# Nanobody designs against a shikimate kinase

The target is shikimate kinase from Lachnospiraceae: MQIYLIGFMGTGKTSTGEALSKLTGRELFDTDDLIVSQERKSITEIFKESGEEGFREIETGVFKKLSEKQGNSIISCGGGAPLREKNVSYMKKNGTVVRLTATAETVYDRVKGDTLRPLLQAKDPLERIKTLMNQREEAYSAAADITVETDDKTPEEVAAIICESLTK

Starting nanobody, numbered sequentially along the chain: EVQLVESGGGLVQAGGSLRLFCAASGFTVRGVEIAWLRQAPGKRREWVALIFDDDTTSYADSVKDRFTISRDNAKNTVSLQMNSLKPEDTAIYFCARIFDQRYLLWGQGTQVTVSS

Modelled complex:
């Protein structure tokens, strides 16, 4: 049974995935890294050649392949992946979808040093984060089998909560 | 293949105005996030203006109240109206498409030179 980590940026998918990998011995994969490895092209190159639709089809193909494996990996999913119902269908075929959440304030504090985040250029970055989170709420909520709040917790604490939830 | 192409750059006197255009091909500008950035000689590329998917806008402090970003869905363009131009606005101006909170598609840029 795969573990699929989903969540908005800054909810700690990467650090939680690493902690969960250490705790469980499961191998960790990032879907963007899998796309890059499969295509032997950067995300930027894929987007330029094939546009958004091409990227989304490649991403869905990655989830299809993952769904066909008998494994117990941890999959850190791109933020847009749960917005396509087909991707979620593949995740649930052979895994549990774990949603990580955080308050908008926590997200802001975690991402504010990352100059690659256009949302920080908004007039009110905190309000922009809230808006983006609200836009995705329905899709993330529908996709999740379990939800874990990450505010004021270490990645190790979050990983332990995930393990406890998976055993019941 | 998808593309962004900037146009409308040129030489203008301080205090003058100029309008830049960002034309998209291979995708529509409706409902996507587009930014204008600029790079002066010897400096890092800096953000100038942003139009979000819901048409809300944001501006860097250095251009606030002088620059206006807007979307024209019929022409499939995003424009940057630049008023009260200053010599420090001299730069190559780029438009970029934002996808998943990253600048993933760039135009080649258009030169704006503001003379005193």
């Amino acid at each position: 049974m795969q573990i699929y980590l989903i969540g908005f940026m800054g909810t700690g998918k990467t650090s939680t995935g690493e902690a969960l990998s250490k705790l469980t011995g499961r191998e960790l994969f990032d879907t963007d890294d899998l796309i890059v490895s499969q295509e032997r092209k950067s995300i930027t190159e894929i987007f330029k050649e094939s546009g958004e639709e091409g990227f989304r089809e490649i991403e869905t193909g990655v989830f299809k392949k993952l769904s066909e494996k008998q494994g117990n990996s941890i999959i850190s999913c791109g933020g847009g992946a749960p917005l396509r119902e087909k991707n979620v269908s593949y995740m649930k075929k052979n895994g549990t979808v774990v949603r990580l959440t955080a308050t908008a304030e926590t997200v802001y504090d975690r991402v504010k040093g990352d100059t690659l985040r256009p949302l920080l250029q908004a007039k009110d970055p905190l309000e922009r984060i809230k808006t983006l989170m609200n836009q995705r709420e329905e899709a993330y909520s529908a996709a999740a089998d379990i939800t874990v709040e990450t505010d004021d917790k270490t990645p190790e604490e979050v990983a332990a909560i995930i393990c406890e939830s998976l055993t019941k | 293949e998808v593309q962004l192409v900037e146009s409308g750059g040129g030489l203008v006197q301080a205090g003058g105005s100029l309008r830049l255009f960002c034309a998209a091909s291979g995708f529509t500008v409706r409902g996507v996030e587009i930014a204008w950035l600029r790079q002066a000689p010897g400096k890092r590329r800096e953000w100038v203006a942003l139009i979000f998917d819901d048409d809300t806008t944001s501006y860097a402090d250095s251009v606030k109240d002088r620059f206006t970003i807007s979307r024209d869905n019929a022409k499939n363009t995003v424009s940057l109206q630049m008023n009260s131009l200053k010599p420090e606005d001299t730069a190559i101006y780029f438009c970029a498409r934002i996808f998943d909170q990253r600048y993933l598609l760039w135009g080649q840029g258009t030169q704006v030179t503001v003379s005193s």

All structures and binding changes here are computational predictions, not experimental observations.

## 1. L104I

Leu104, in the binder's CDR3, rests against target Ile43 and Phe47. In the L104I variant, predicted recognition of the target improves over the starting design, making this the current lead.

Ile104 keeps those contacts, and its backbone hydrogen-bonds to target Thr44. Branching nearer the backbone may seat it better against this helix.

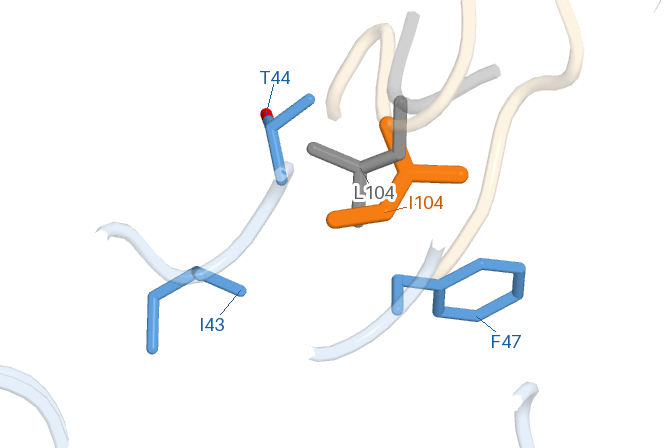
L104I, with the old side chain in gray, the new one in orange, and target Ile43, Thr44 and Phe47 in blue. Here and below, any dashes link polar atoms that lie close in one sampled model; the discussion ignores those that don't recur across predictions.

## 2. Y103W

Tyr103 in CDR3 touches target Leu116 and Pro118 and hydrogen-bonds to the Leu116 backbone. Against the target, Y103W makes for a better predicted binder and is carried forward.

Trp103 retains the hydrogen bond and lies against target Pro118 and Gln121. Binder Arg102 gains contact with target Ile43, while binder Ser58 lets go of target Gln121 and Ala122. The broader indole ring probably covers this loop more fully.

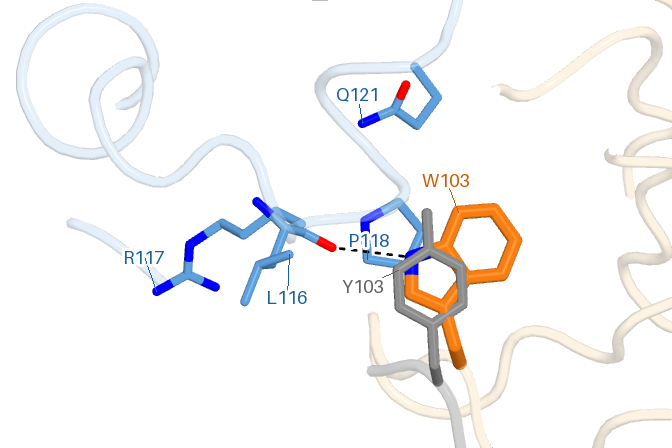
Y103W beside target Leu116, Arg117, Pro118 and Gln121.

## 3. F52Y

Phe52 in CDR2 leans on target Arg128. Placed in the current lead, F52Y seems favorable to modelled binding, and it joins L104I/Y103W.

Tyr52 still meets Arg128. Binder Trp47 gains contact with target Ala122, and binder Asp53 loses its salt bridge to Arg128. A more polar ring may suit the charged neighbor, but the contacts do not clearly explain the gain.

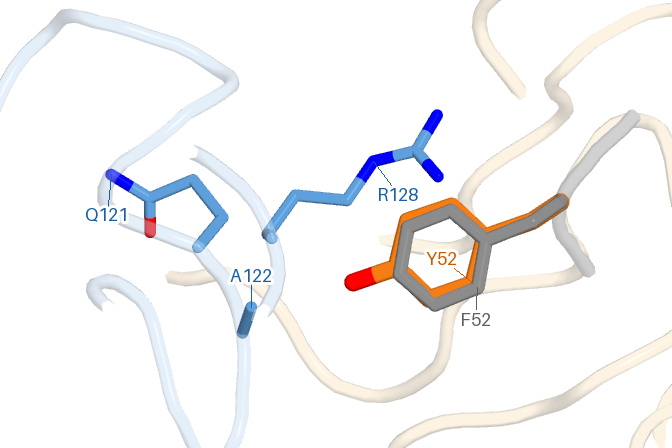
F52Y with target Gln121, Ala122 and Arg128.

## 4. W103Y

This mutation restores tyrosine where binder Trp103 covers target Pro118 and Gln121 and bonds to the Leu116 backbone. In the W103Y variant, predicted recognition is poorer than in the current lead, so Trp103 stays.

Tyr103 keeps the packing but hydrogen-bonds to Gln121 instead of Leu116, and binder Gln101 loses its bond to the target Leu119 backbone. As in design 2, the larger ring appears to fit better.

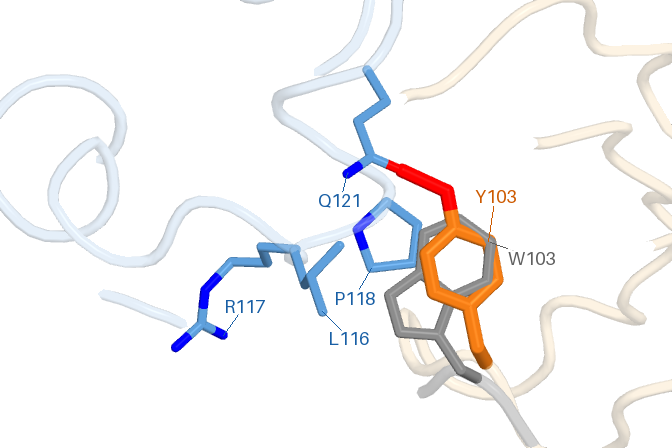
W103Y alongside target Leu116, Pro118 and Gln121.

## 5. D100T

Asp100 in CDR3 forms salt bridges with target Arg56 and Arg136. D100T is predicted to make a worse binder and is set aside.

Thr100 finds no stable partner, and binder Leu105 leaves target Lys48. A neutral hydroxyl presumably cannot replace a carboxylate between positively charged side chains.

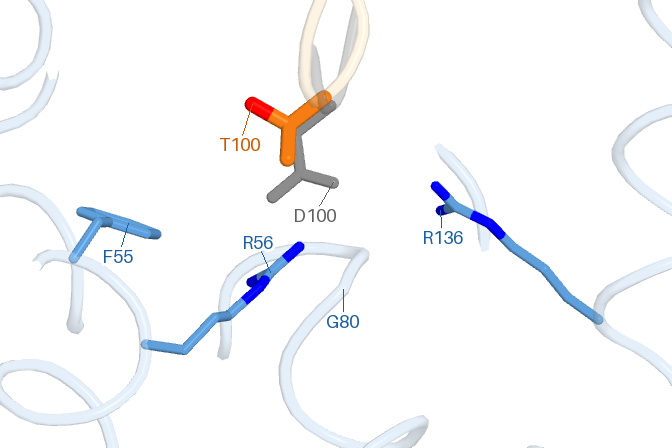
D100T among target Phe55, Arg56, Gly80 and Arg136.

## 6. L50R

Leu50 in CDR2 contacts target Gln121 and Ala122. It seems that L50R is inconsequential for predicted binding, and the current lead keeps leucine.

Arg50 hydrogen-bonds to the target backbone at Pro118 and Gln121 and still touches Ala122, but binder Gln101 loses its hold on target Leu119. The gains and losses may roughly cancel.

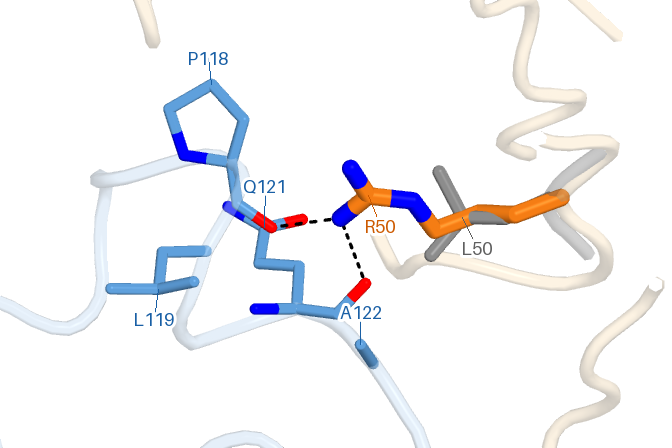
L50R near target Pro118, Leu119, Gln121 and Ala122.

## 7. L105K

Leu105 in CDR3 lies along target Lys48. In the L105K variant, computed recognition is far poorer than in the current lead, and the mutation is dropped.

The binder cannot be placed reliably, so its new contacts are unknown. Replacing a nonpolar partner of Lys48 with another positive charge could plausibly cause repulsion.

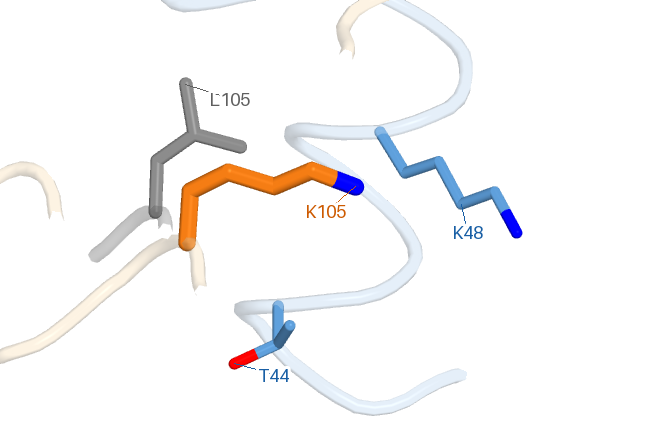
L105K with target Thr44 and Lys48.

## 8. W103N

Binder Trp103 spans the target loop at Leu116, Pro118 and Gln121. Against the target, W103N makes for a much worse predicted binder, and tryptophan remains.

Asn103 touches target Ile43 instead, while binder Trp47 moves from target Ala122 to Thr115, Leu116 and Pro118. This rearrangement suggests that a small polar residue cannot hold the loop in register as the indole does.

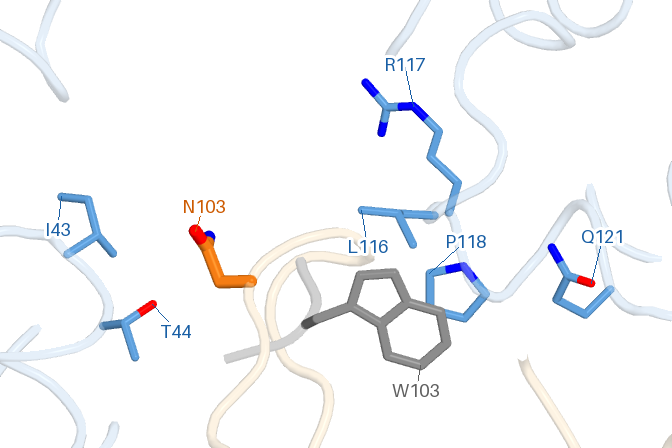
W103N with target Ile43, Leu116, Pro118 and Gln121.

## 9. Y52W

Binder Tyr52 sits against target Arg128. In the current lead, Y52W appears unfavorable to modelled binding and is not kept.

Trp52 reaches target Ala122 as well, and binder Thr56 hydrogen-bonds to Arg128. However, binder Glu33 loses its salt bridge to Arg128, and binder Ser58 its bond to the target Lys123 backbone. The extra bulk may displace useful neighbors.

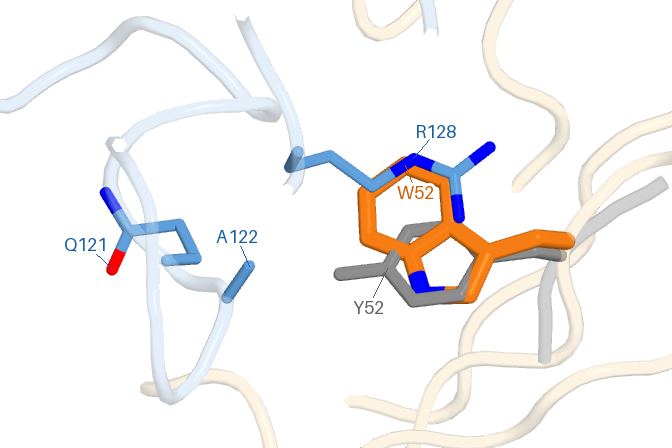
Y52W beside target Gln121, Ala122 and Arg128.

## 10. I104F

Binder Ile104 nestles against target Ile43, Thr44 and Phe47. In the I104F variant, predicted recognition falls below that of the current lead, which stands.

Phe104 leaves that helix for target Leu116, binder Leu50 and Tyr52 meet target Pro118, and the salt bridge from binder Glu33 to target Arg128 breaks. The ring probably fits the original site poorly and shifts the interface.

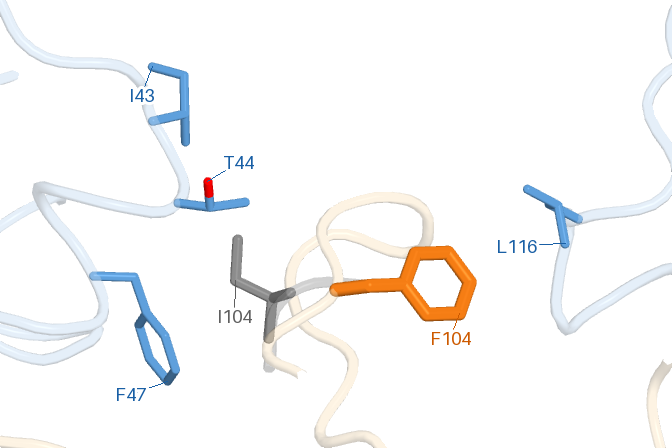
I104F with target Ile43, Thr44, Phe47 and Leu116.

## 11. I98L

Ile98 in CDR3 touches target Pro118. I98L is expected to make a far worse binder, so isoleucine is retained.

Leu98 still touches Pro118, but binder Gln101 loses target Leu119 and binder Trp47 loses target Ala122. Altered branching may reshape CDR3, though the contacts do not account for so large a drop.

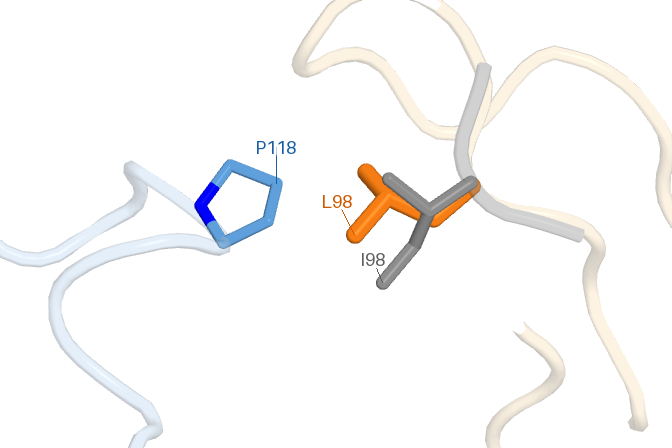
I98L next to target Pro118.

## 12. F99E

Phe99 in CDR3 is surrounded by target Phe47, Glu52, Phe55 and Arg56. It seems that F99E is strongly unfavorable to predicted binding, and the current lead is unchanged.

Glu99 forms a salt bridge with Arg56 but sits close to the negatively charged Glu52. Lost aromatic packing and charge repulsion likely outweigh the new ion pair.

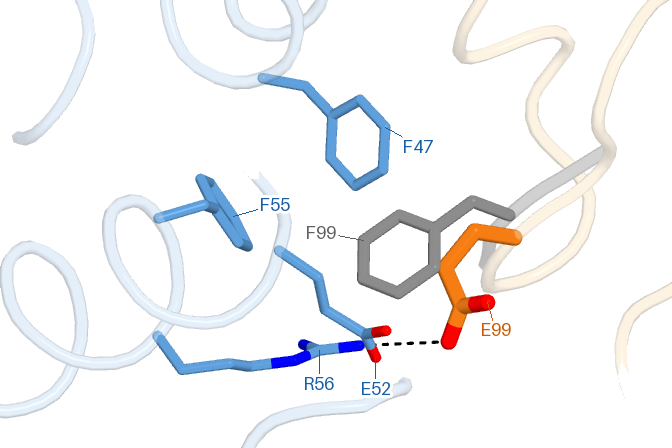
F99E among target Phe47, Glu52, Phe55 and Arg56.

## 13. R102A

Arg102 in CDR3 makes a salt bridge with target Asp32 and rests on Ile43. In the R102A variant, modelled recognition is much poorer than in the current lead, so arginine stays.

Ala102 only grazes target Pro118, and binder Gln101 trades target Leu119 for Leu132. This site appears to need charge, reach or both, and alanine removes them together.

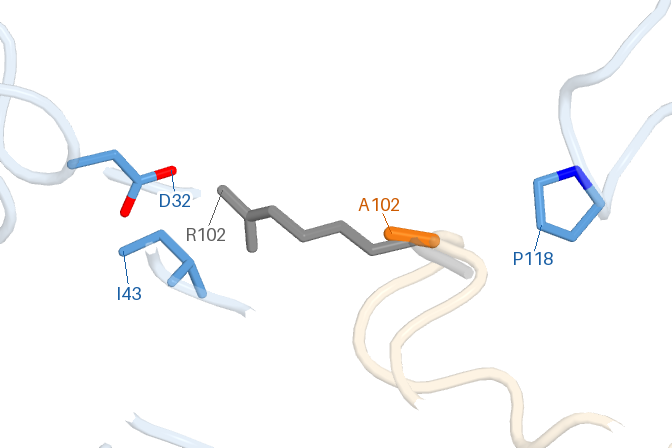
R102A with target Asp32, Ile43 and Pro118.

## 14. I104V

This mutation shortens binder Ile104, which contacts target Ile43, Thr44 and Phe47. Against the target, I104V makes for a worse predicted binder and is not adopted.

Val104 reaches only Phe47. It branches like isoleucine but is probably too short to fill the site.

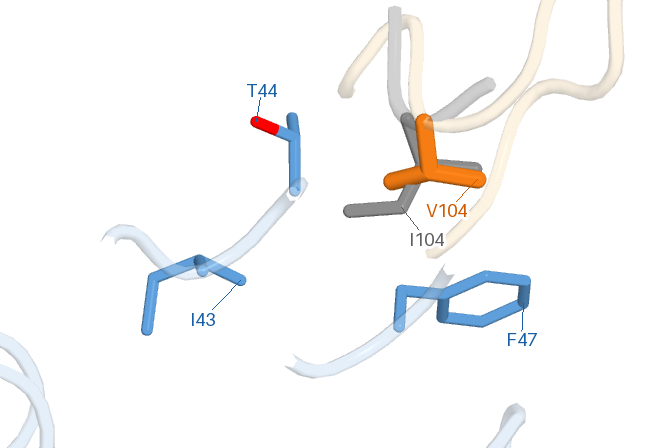
I104V beside target Ile43, Thr44 and Phe47.

## 15. R97P

Arg97 in CDR3 lies against target Phe47 and forms a salt bridge with Glu52. Placed in the current lead, R97P looks highly unfavorable to computed binding and is discarded.

Pro97 lacks the salt bridge and scarcely brushes Phe47. Binder Val2 detaches from target Phe47 and Lys48, although binder Trp106 now meets Lys48. Besides removing the charge, proline may distort the base of CDR3.

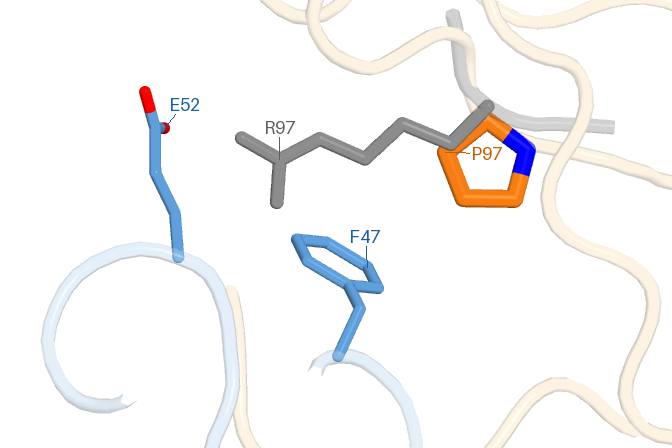
R97P near target Phe47 and Glu52.

## 16. I104W

Tryptophan replaces binder Ile104 against target Ile43, Thr44 and Phe47. In the I104W variant, predicted recognition is far poorer, and the current lead holds.

Trp104 has a backbone hydrogen bond to Thr44, but its packing moves to target Pro118. Binder Gln101 and Arg102 lose target Leu119 and Ile43, respectively. The indole is likely too bulky for the space beside the helix.

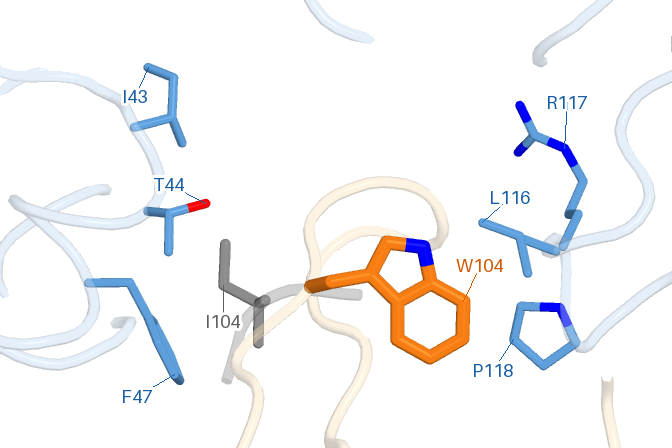
I104W with target Ile43, Thr44, Phe47 and Pro118.

## 17. I104Y

Binder Ile104, in contact with target Ile43, Thr44 and Phe47, becomes tyrosine. I104Y is predicted to make a much worse binder and is left out.

Tyr104 lies on target Leu116 and hydrogen-bonds to its backbone. Binder Tyr52 gains bonds to the same loop, but binder Asp100 loses its salt bridge to target Arg136. As with the other aromatics here, new loop contacts apparently fail to compensate for leaving the helix.

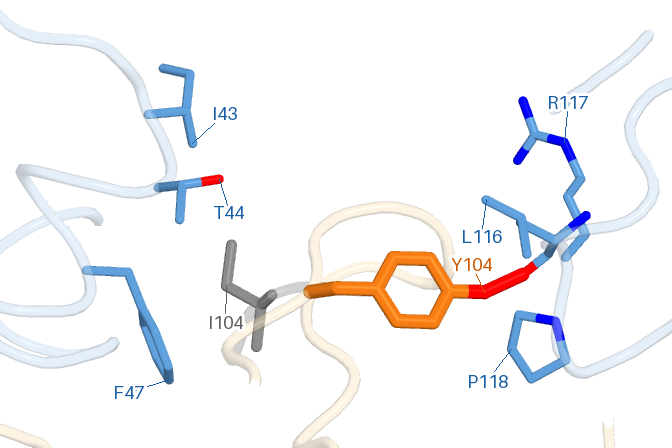
I104Y with target Ile43, Thr44, Phe47 and Leu116.

## The best design

The best design is L104I/Y103W/F52Y. It is predicted to bind far better than the starting nanobody, and its interface is modelled with confidence.

Final sequence: EVQLVESGGGLVQAGGSLRLFCAASGFTVRGVEIAWLRQAPGKRREWVALIYDDDTTSYADSVKDRFTISRDNAKNTVSLQMNSLKPEDTAIYFCARIFDQRWILWGQGTQVTVSS

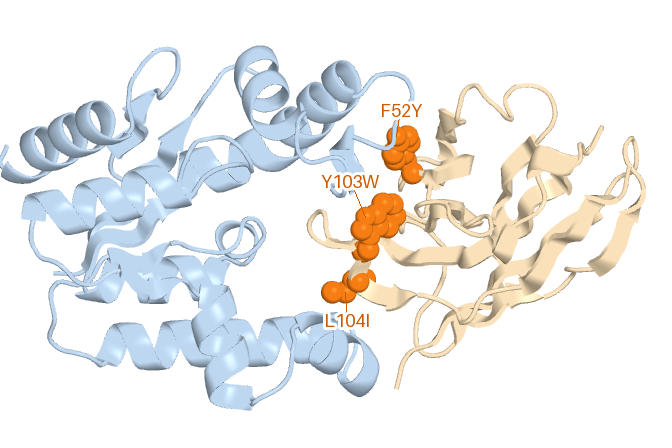
The final complex, with the target in pale blue, the binder in pale orange and the L104I/Y103W/F52Y side chains as orange spheres.

## What this target wants from a binder

The predictions favor an interface carried mainly by CDR3, with closely fitted nonpolar side chains. Binder Phe99, Ile104 and Leu105 cover the helical surface around target Phe47, while binder Ile98 and Trp103 meet the loop around target Pro118. Shape matters: isoleucine is preferred to leucine at binder positions 98 and 104, and tryptophan to tyrosine or asparagine at 103. In CDR2, tyrosine is the favored ring at position 52, beside target Arg128.

They also favor complementary charges, with binder Arg97 facing target Glu52, binder Asp100 facing target Arg56 and Arg136, and binder Arg102 facing target Asp32.

The predictions argue against neutralizing those binder residues, placing like charges beside target Glu52 or Lys48, and putting valine or an aromatic ring at binder position 104. New hydrogen bonds or salt bridges alone do not ensure better predicted binding, especially when they come at the cost of established CDR3 packing.